# Nanobody design against a gammaproteobacterial transcriptional regulator

Target, a transcriptional regulator from Gammaproteobacteria: MIKKSKRQQVINLVRARPIVRPKDLTEQELSKDYLYILAKEGVIDRVGRGLYQWPGKDMGRHQSLVEIGKLVPKGVVALLSALNYHNITTQNPHQIWLAIDRKSWRPEIYYPPVRFVTMSSVTLHAGVEVHSLDGVSVNVFCLAKTVADCFKYRNKVGLDVALEALREGWAGHRFTMDELYRYADICRVRKVMQPYIESLV

Starting nanobody, numbered sequentially along the chain: EVQLVESGGGVVQPGGSLRLSCAASGSLSSPNLMAWYRQAPGKQRELVALITRSGSTSSADSVKGRFTISRVNAKDTVYLQMNSLRPEDTALYYCYMELTRFGRPVDYWGQGTLVTVSS

Modelled complex:
């Protein structure tokens, strides 16, 4: 029986997993230098700091959120990505929409694809849900706050998306009028939202 | 159950000052946001000012430069310093706090303290 080389064992490991880190190699007594070498050769993709993947492998929504939680622990999943997380619309954005503090340095992320949105400290800390995904804390805005954000950023996400989120969330009993008006006030979009909210009743 | 208790309301002449305070009757785990709202007779409740755990603030345009929200570090106490009061500031003032409980935002409201500004 022909023994597989250490290089081939690393290739097999990267192919078998959605993502591979240096510690995954050292746990199997394999040199982590193989990840660097294979990535430079173009055999595998380096998709972030210490993150390696088989070319063309789709990480999926769950794993992408886990990686974002590791890479940007203070970021909050927002807008189209928060809507997708709450299953409120059929939106499935190519990039993860991630809110960060306006004053923060923007991290350089190659993968998963991220679209940063800057927020004031007040709006960044309002209505945050904390979810545990594979032992990683992932921040996601609650649905009522997400609807208010969609109206605030309507020039980026489209007014039609904001209206769809408002109507679907209300019809599904996913938030109260008190919650909605509170986040509309915090986001300073109450006047913009008022006629659309009134039309729901 | 935790209750928020406001104090410092009263009757004051135009141009006067008041300081509102709000404290929790029980122990809270450092709110994410603390705020003051107000509601005048026949009007909708409106946000007056907000403060985060880190001390970042926001206030309504109608009170900017006149009202200052503040908190004491490591306490669940919030203040509203109201200067240059006007008759249109007459309202019932409510304390508000938002916390995260079991991964979800949860709100607490006070009963309100009345501020009357009249000549």
């Amino acid at each position: 029986m022909i023994k597989k080389s250490k290089r081939q064992q690393v290739i097999n490991l990267v192919r078998a997993r959605p993502i591979v880190r240096p510690k995954d190699l050292t746990e199997q007594e394999l040199s982590k230098d193989y990840l660097y070498i294979l990535a430079k050769e173009g055999v595998i993709d380096r998709v972030g700091r210490g993150l390696y993947q088989w070319p063309g492998k789709d990480m999926g929504r769950h794993q992408s959120l886990v990686e974002i939680g590791k890479l940007v622990p203070k970021g909050v999943v927002a807008l189209l990505s928060a809507l997708n997380y709450h299953n409120i619309t059929t939106q499935n954005p190519h990039q993860i929409w991630l809110a960060i503090d306006r004053k923060s340095w923007r991290p350089e992320i190659y993968y998963p694809p991220v679209r940063f949105v800057t927020m004031s400290s007040v709006t960044l800390h309002a209505g945050v849900e904390v979810h545990s995904l594979d032992g990683v804390s992932v921040n996601v805005f609650c649905l009522a706050k997400t609807v208010a954000d969609c109206f605030k950023y309507r020039n980026k996400v489209g007014l039609d998306v904001a209206l769809e989120a408002l109507r679907e969330g209300w019809a599904g009993h996913r938030f109260t009028m008190d919650e909605l008006y509170r986040y509309a006030d915090i986001c300073r979009v109450r006047k913009v939202m008022q006629p659309y909210i009134e039309s729901l009743v | 159950e935790v209750q928020l208790v406001e104090s410092g309301g009263g009757v004051v002449q135009p141009g006067g000052s008041l300081r509102l305070s709000c404290a929790a009757s029980g122990s809270l785990s450092s709110p994410n946001l603390m705020a003051w709202y107000r509601q005048a007779p026949g009007k909708q409740r409106e946000l007056v000012a907000l403060i985060t755990r880190s001390g970042s603030t926001s206030s309504a345009d109608s009170v900017k430069g006149r009202f200052t929200i503040s908190r004491v570090n490591a306490k669940d106490t919030v203040y509203l310093q109201m200067n240059s009061l006007r008759p249109e500031d007459t309202a019932l003032y409510y304390c508000y706090m938002e916390l995260t409980r079991f991964g979800r935002p949860v709100d607490y409201w006070g009963q309100g303290t009345l501020v009357t500004v009249s000549s």

Every structure and binding effect described here was computed, not measured.

## The CDR1 and CDR3 loops

The first candidate made L33S/G103Y on the starting template. L33 in CDR1 had rested on target A126, and G103 in CDR3 had shared a backbone hydrogen bond with target V130. The model rated it far less likely to bind and found no reliable pose. Lost hydrophobic packing or a bulky ring replacing glycine could each have been responsible.

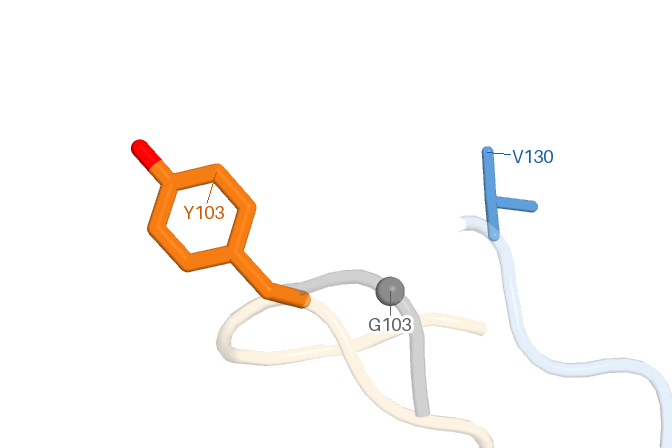
G103Y overlaid on the template's pose near V130, with the old side chain gray, the new one orange and target residues blue. In every panel, a dashed line is a polar contact in that particular model; the text goes by what most predictions agree on, which may be fewer bonds.

N32H changed a CDR1 residue that only grazed target H125. The modelled interaction stayed about the same, so the template kept N32. The histidine lay against H125 and hydrogen-bonded to its backbone, but these added contacts brought no clear benefit.

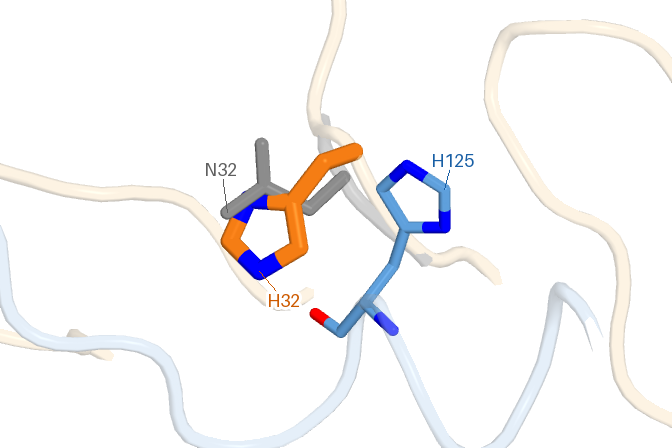
N32H beside target H125.

R104E reversed the charge of a CDR3 arginine that packed against target E129 and formed a salt bridge with it. Binding became far less likely, by the model, and no dependable pose emerged. An attraction had probably turned into repulsion between two carboxylates.

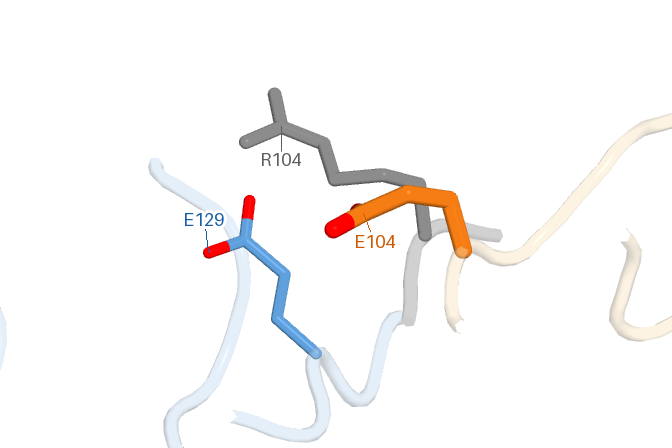
R104E overlaid on the template's pose, with target E129.

S56I/R104H replaced that arginine along with a CDR2 serine that brushed target S121 and V122. The modelled interaction was much weaker, again without a trustworthy pose. Histidine is shorter than arginine and mostly uncharged, so it would be a poor partner for E129, though the isoleucine may also have contributed.

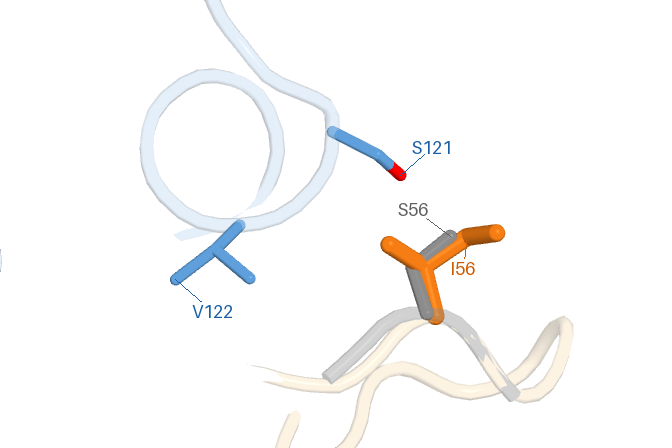
S56I near target S121 and V122.

E98L removed a CDR3 glutamate that hydrogen-bonded to target Y183 and to the backbone of target G127. This candidate was far less likely to bind, by the model. The leucine packed against target A126, and binder T100 gained a hydrogen bond to the backbone of target V128. Apparently neither made up for leaving the glutamate's polar partners unsatisfied.

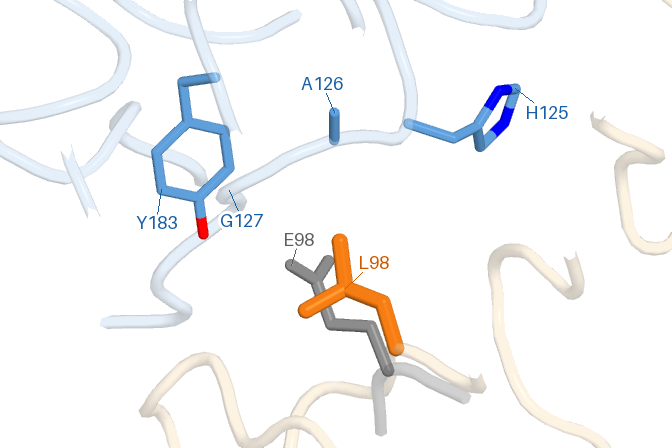
E98L among target H125, A126, G127 and Y183.

## CDR2 and the neighbouring loops

In S54L/G103L, the CDR2 serine had been in light contact with target S121, while the glycine had held the backbone bond to target V130. The modelled interaction weakened sharply. That bond was gone, L103 merely skimmed target E129, V130 and H131, and L54 grazed target H125. Binder L33, S56 and S58 picked up contacts, suggesting a shifted fit, but neither leucine could be blamed individually.

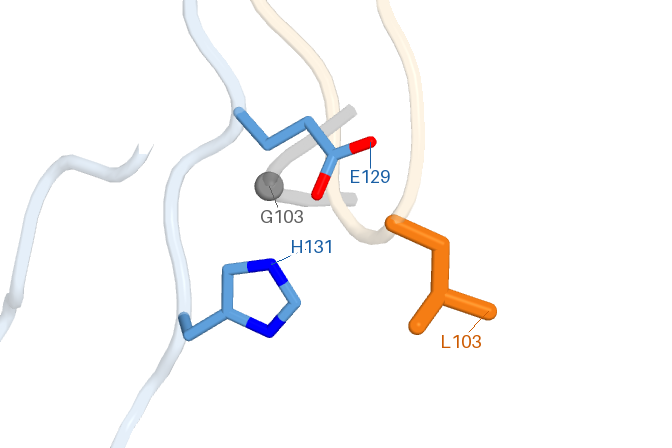
G103L near target E129 and H131, with the template overlaid on the candidate's pose.

N32Q/S56T slightly enlarged two peripheral residues, the first barely reaching target H125 and the second target S121 and V122. By the model, binding was much less likely. Q32 still only grazed H125, T56 packed against S121, and binder T100 bonded to the target V128 backbone. These contacts did not explain so large a drop.

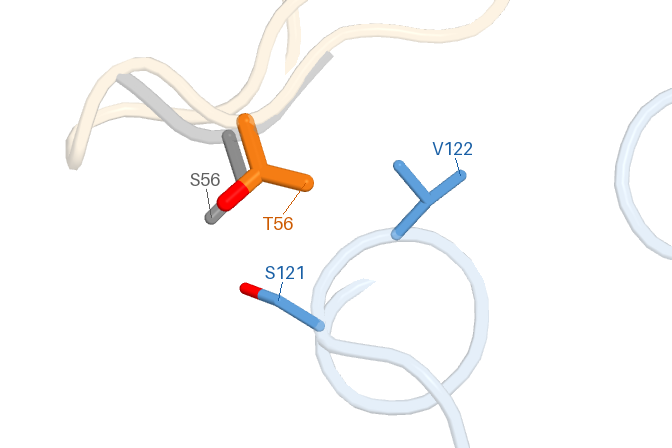
S56T with target S121 and V122.

S54D/S58D put two acids into CDR2, where S54 had skimmed target S121 and S58 had hydrogen-bonded to target R188. The modelled interaction got stronger, and this candidate became the template. D58 formed a salt bridge with R188, while D54 hydrogen-bonded to S121 despite sitting near the like-charged target D101. The salt bridge was a plausible cause, but the two changes were never tested separately.

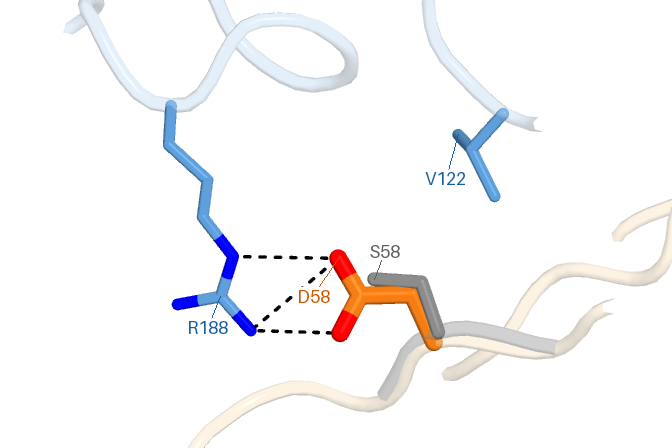
S58D with target V122 and R188.

S59A trimmed a CDR2 residue whose backbone hydrogen-bonded to target R188. The candidate was about as likely to bind as the template, by the model, and was not kept. Alanine made the same bond, which needed no hydroxyl.

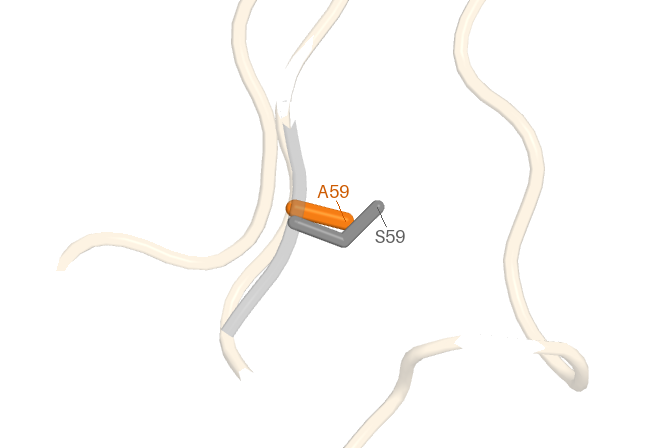
S59A, with no target residue close enough to draw.

## The charged contacts of CDR3

Y96F/R104K altered two CDR3 residues. Y96 had both packed against and hydrogen-bonded to target R182, and R104 had paired with target E129. The modelled interaction was essentially unchanged, and the template stayed. F96 kept the packing without the hydrogen bond, and K104 kept both its packing and the salt bridge. Binder Y37 and T52 also gained packing on target R182 and H125, respectively. Together with the glutamate and histidine results, this suggested that positive charge mattered more at 104 than arginine itself.

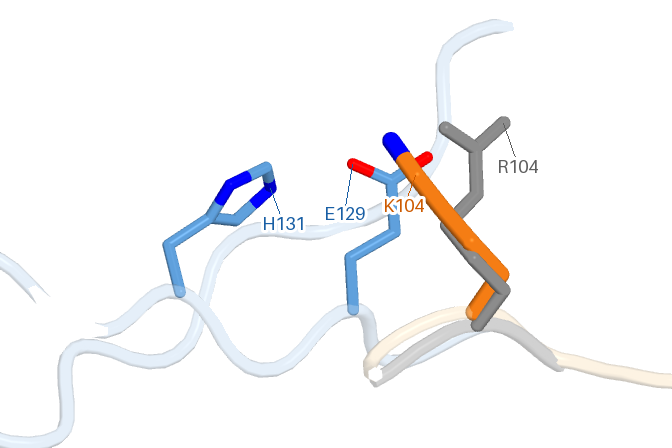
R104K with target E129 and H131.

## CDR2 around target I186 and R188

S59Q put a longer side chain at the position whose backbone bonded to target R188. The model saw no real change in the likelihood of binding, so serine remained. The bond persisted here too, consistent with a side chain that contributed little.

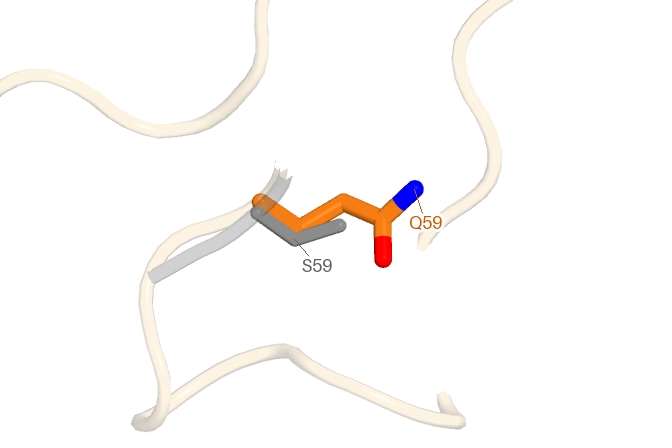
S59Q, with no target residue within drawing range.

L50Y replaced a CDR2 leucine nestled against target V122 and I186. The modelled interaction got weaker. Tyrosine kept both contacts and even added a hydrogen bond to the I186 backbone, so the contacts alone did not account for the loss. Its rigid ring may have fitted this hydrophobic patch less comfortably.

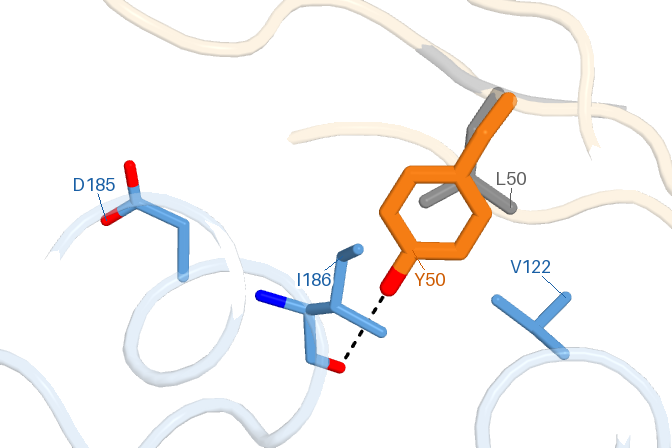
L50Y with target V122, D185 and I186.

## Contacts across CDR2 and CDR3

E98T/G103K changed the glutamate that bonded to target G127 and Y183, and the glycine that bonded to target V130. The result was far less likely to bind, by the model. K103 preserved the backbone bond, but T98 made no stable contact and binder R104 lost its packing on target E129. Binder T52 and T100 gained contacts with target S121 and V128, respectively. Given E98L, losing the glutamate could have been enough, although the lysine was not cleared.

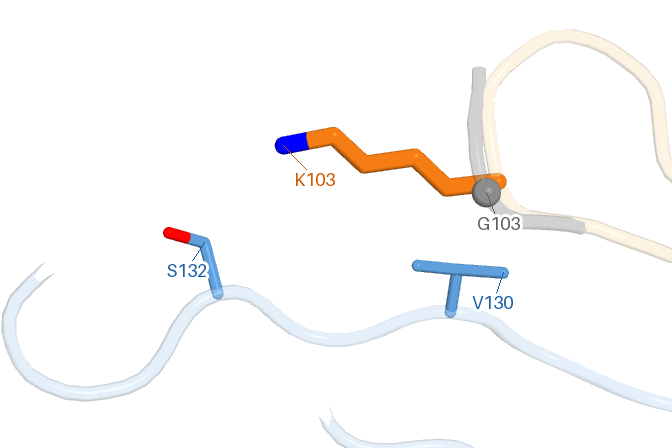
G103K near target V130 and S132.

L50G/D58R removed the side chain covering target V122 and I186 and reversed the charge paired with target R188. The modelled interaction became far weaker, with no convincing pose. An emptied hydrophobic contact and two facing arginines were both likely liabilities.

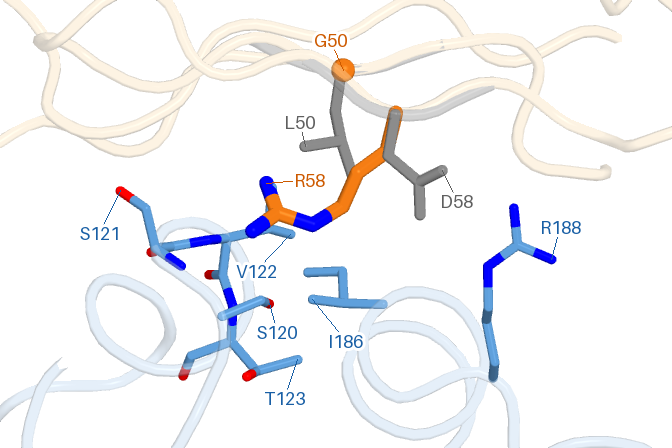
L50G/D58R overlaid on the template's pose, with target S120, S121, V122, T123, I186 and R188.

## The centre of CDR3 and nearby CDR1

P105V replaced a CDR3 proline that lay against target G127, E129 and C142. By the model, this candidate was more likely to bind, and it became the template. Valine kept the G127 and C142 contacts, while neither it nor binder R104 now packed on E129. Binder E98 gained packing on target Y183, T52 on target H125, and T100 bonded to the target V128 backbone. Removing proline's constraint may have let the loop settle better. The T100 bond had also appeared in weaker candidates, so it was unlikely to be the whole explanation.

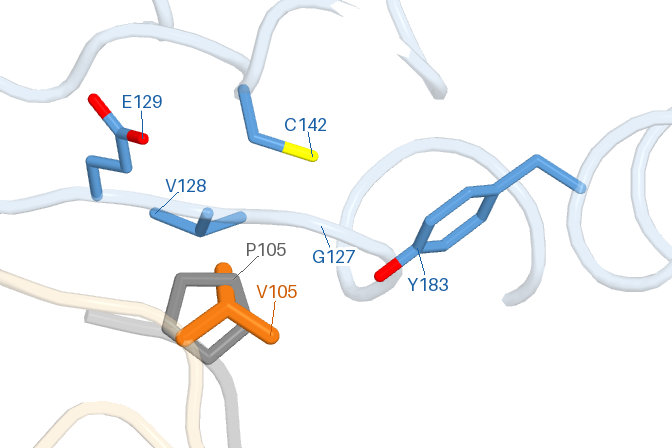
P105V with target G127, V128, E129, C142 and Y183.

L33Y enlarged the CDR1 leucine resting on target A126. The modelled interaction held roughly steady, and leucine was retained. Tyrosine kept that contact and also reached target I186, suggesting there was room for a ring but little to gain from it.

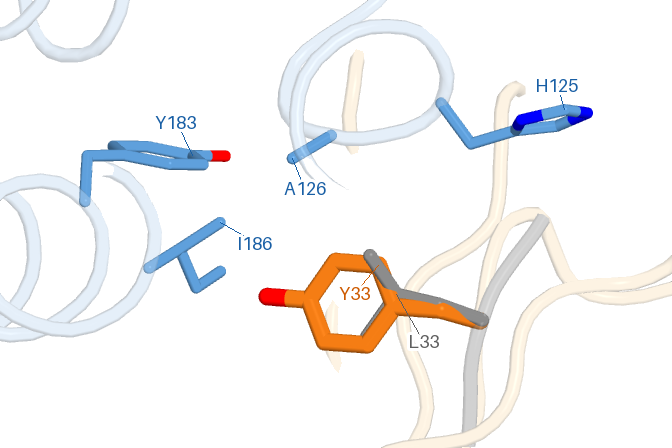
L33Y with target H125, A126, Y183 and I186.

## What this target wants from a binder

The best design carried S54D/S58D/P105V and was more likely to bind than the start, by the model, with a confidently predicted interface.

Final sequence: EVQLVESGGGVVQPGGSLRLSCAASGSLSSPNLMAWYRQAPGKQRELVALITRDGSTDSADSVKGRFTISRVNAKDTVYLQMNSLRPEDTALYYCYMELTRFGRVVDYWGQGTLVTVSS

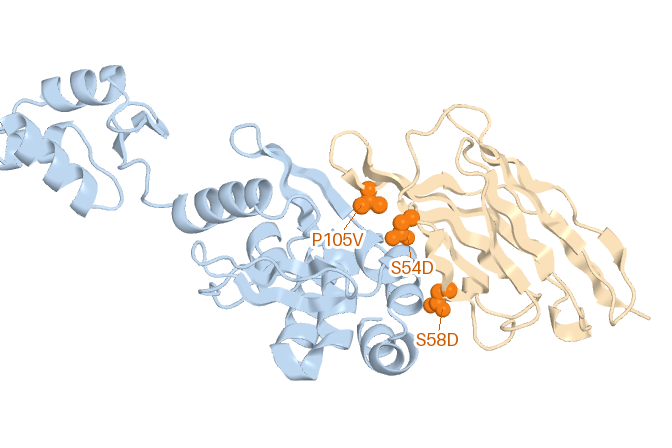
The final complex, with the target pale blue, the nanobody pale orange and the changed side chains as orange spheres.

The predictions favor matched charges and polar partners. On the binder, that means arginine or lysine at 104 for target E129, glutamate at 98 for target G127 and Y183, and the aspartate pair at 54 and 58 for target S121 and R188. Binder D61 and D107 also formed salt bridges, with target R188 and R182 respectively, though neither was varied.

For packing, they favor leucine at binder position 50 against target V122 and I186, valine at 105 against target G127 and C142, and an aromatic ring at 96 against target R182. Position 33 accepted leucine or tyrosine, and 59 tolerated alanine and glutamine.

They argue against losing the positive charge at 104, replacing E98 or putting tyrosine at 50. G103 and S56 are safest left alone, since every candidate that altered either was predicted to bind much more weakly, although always alongside another change.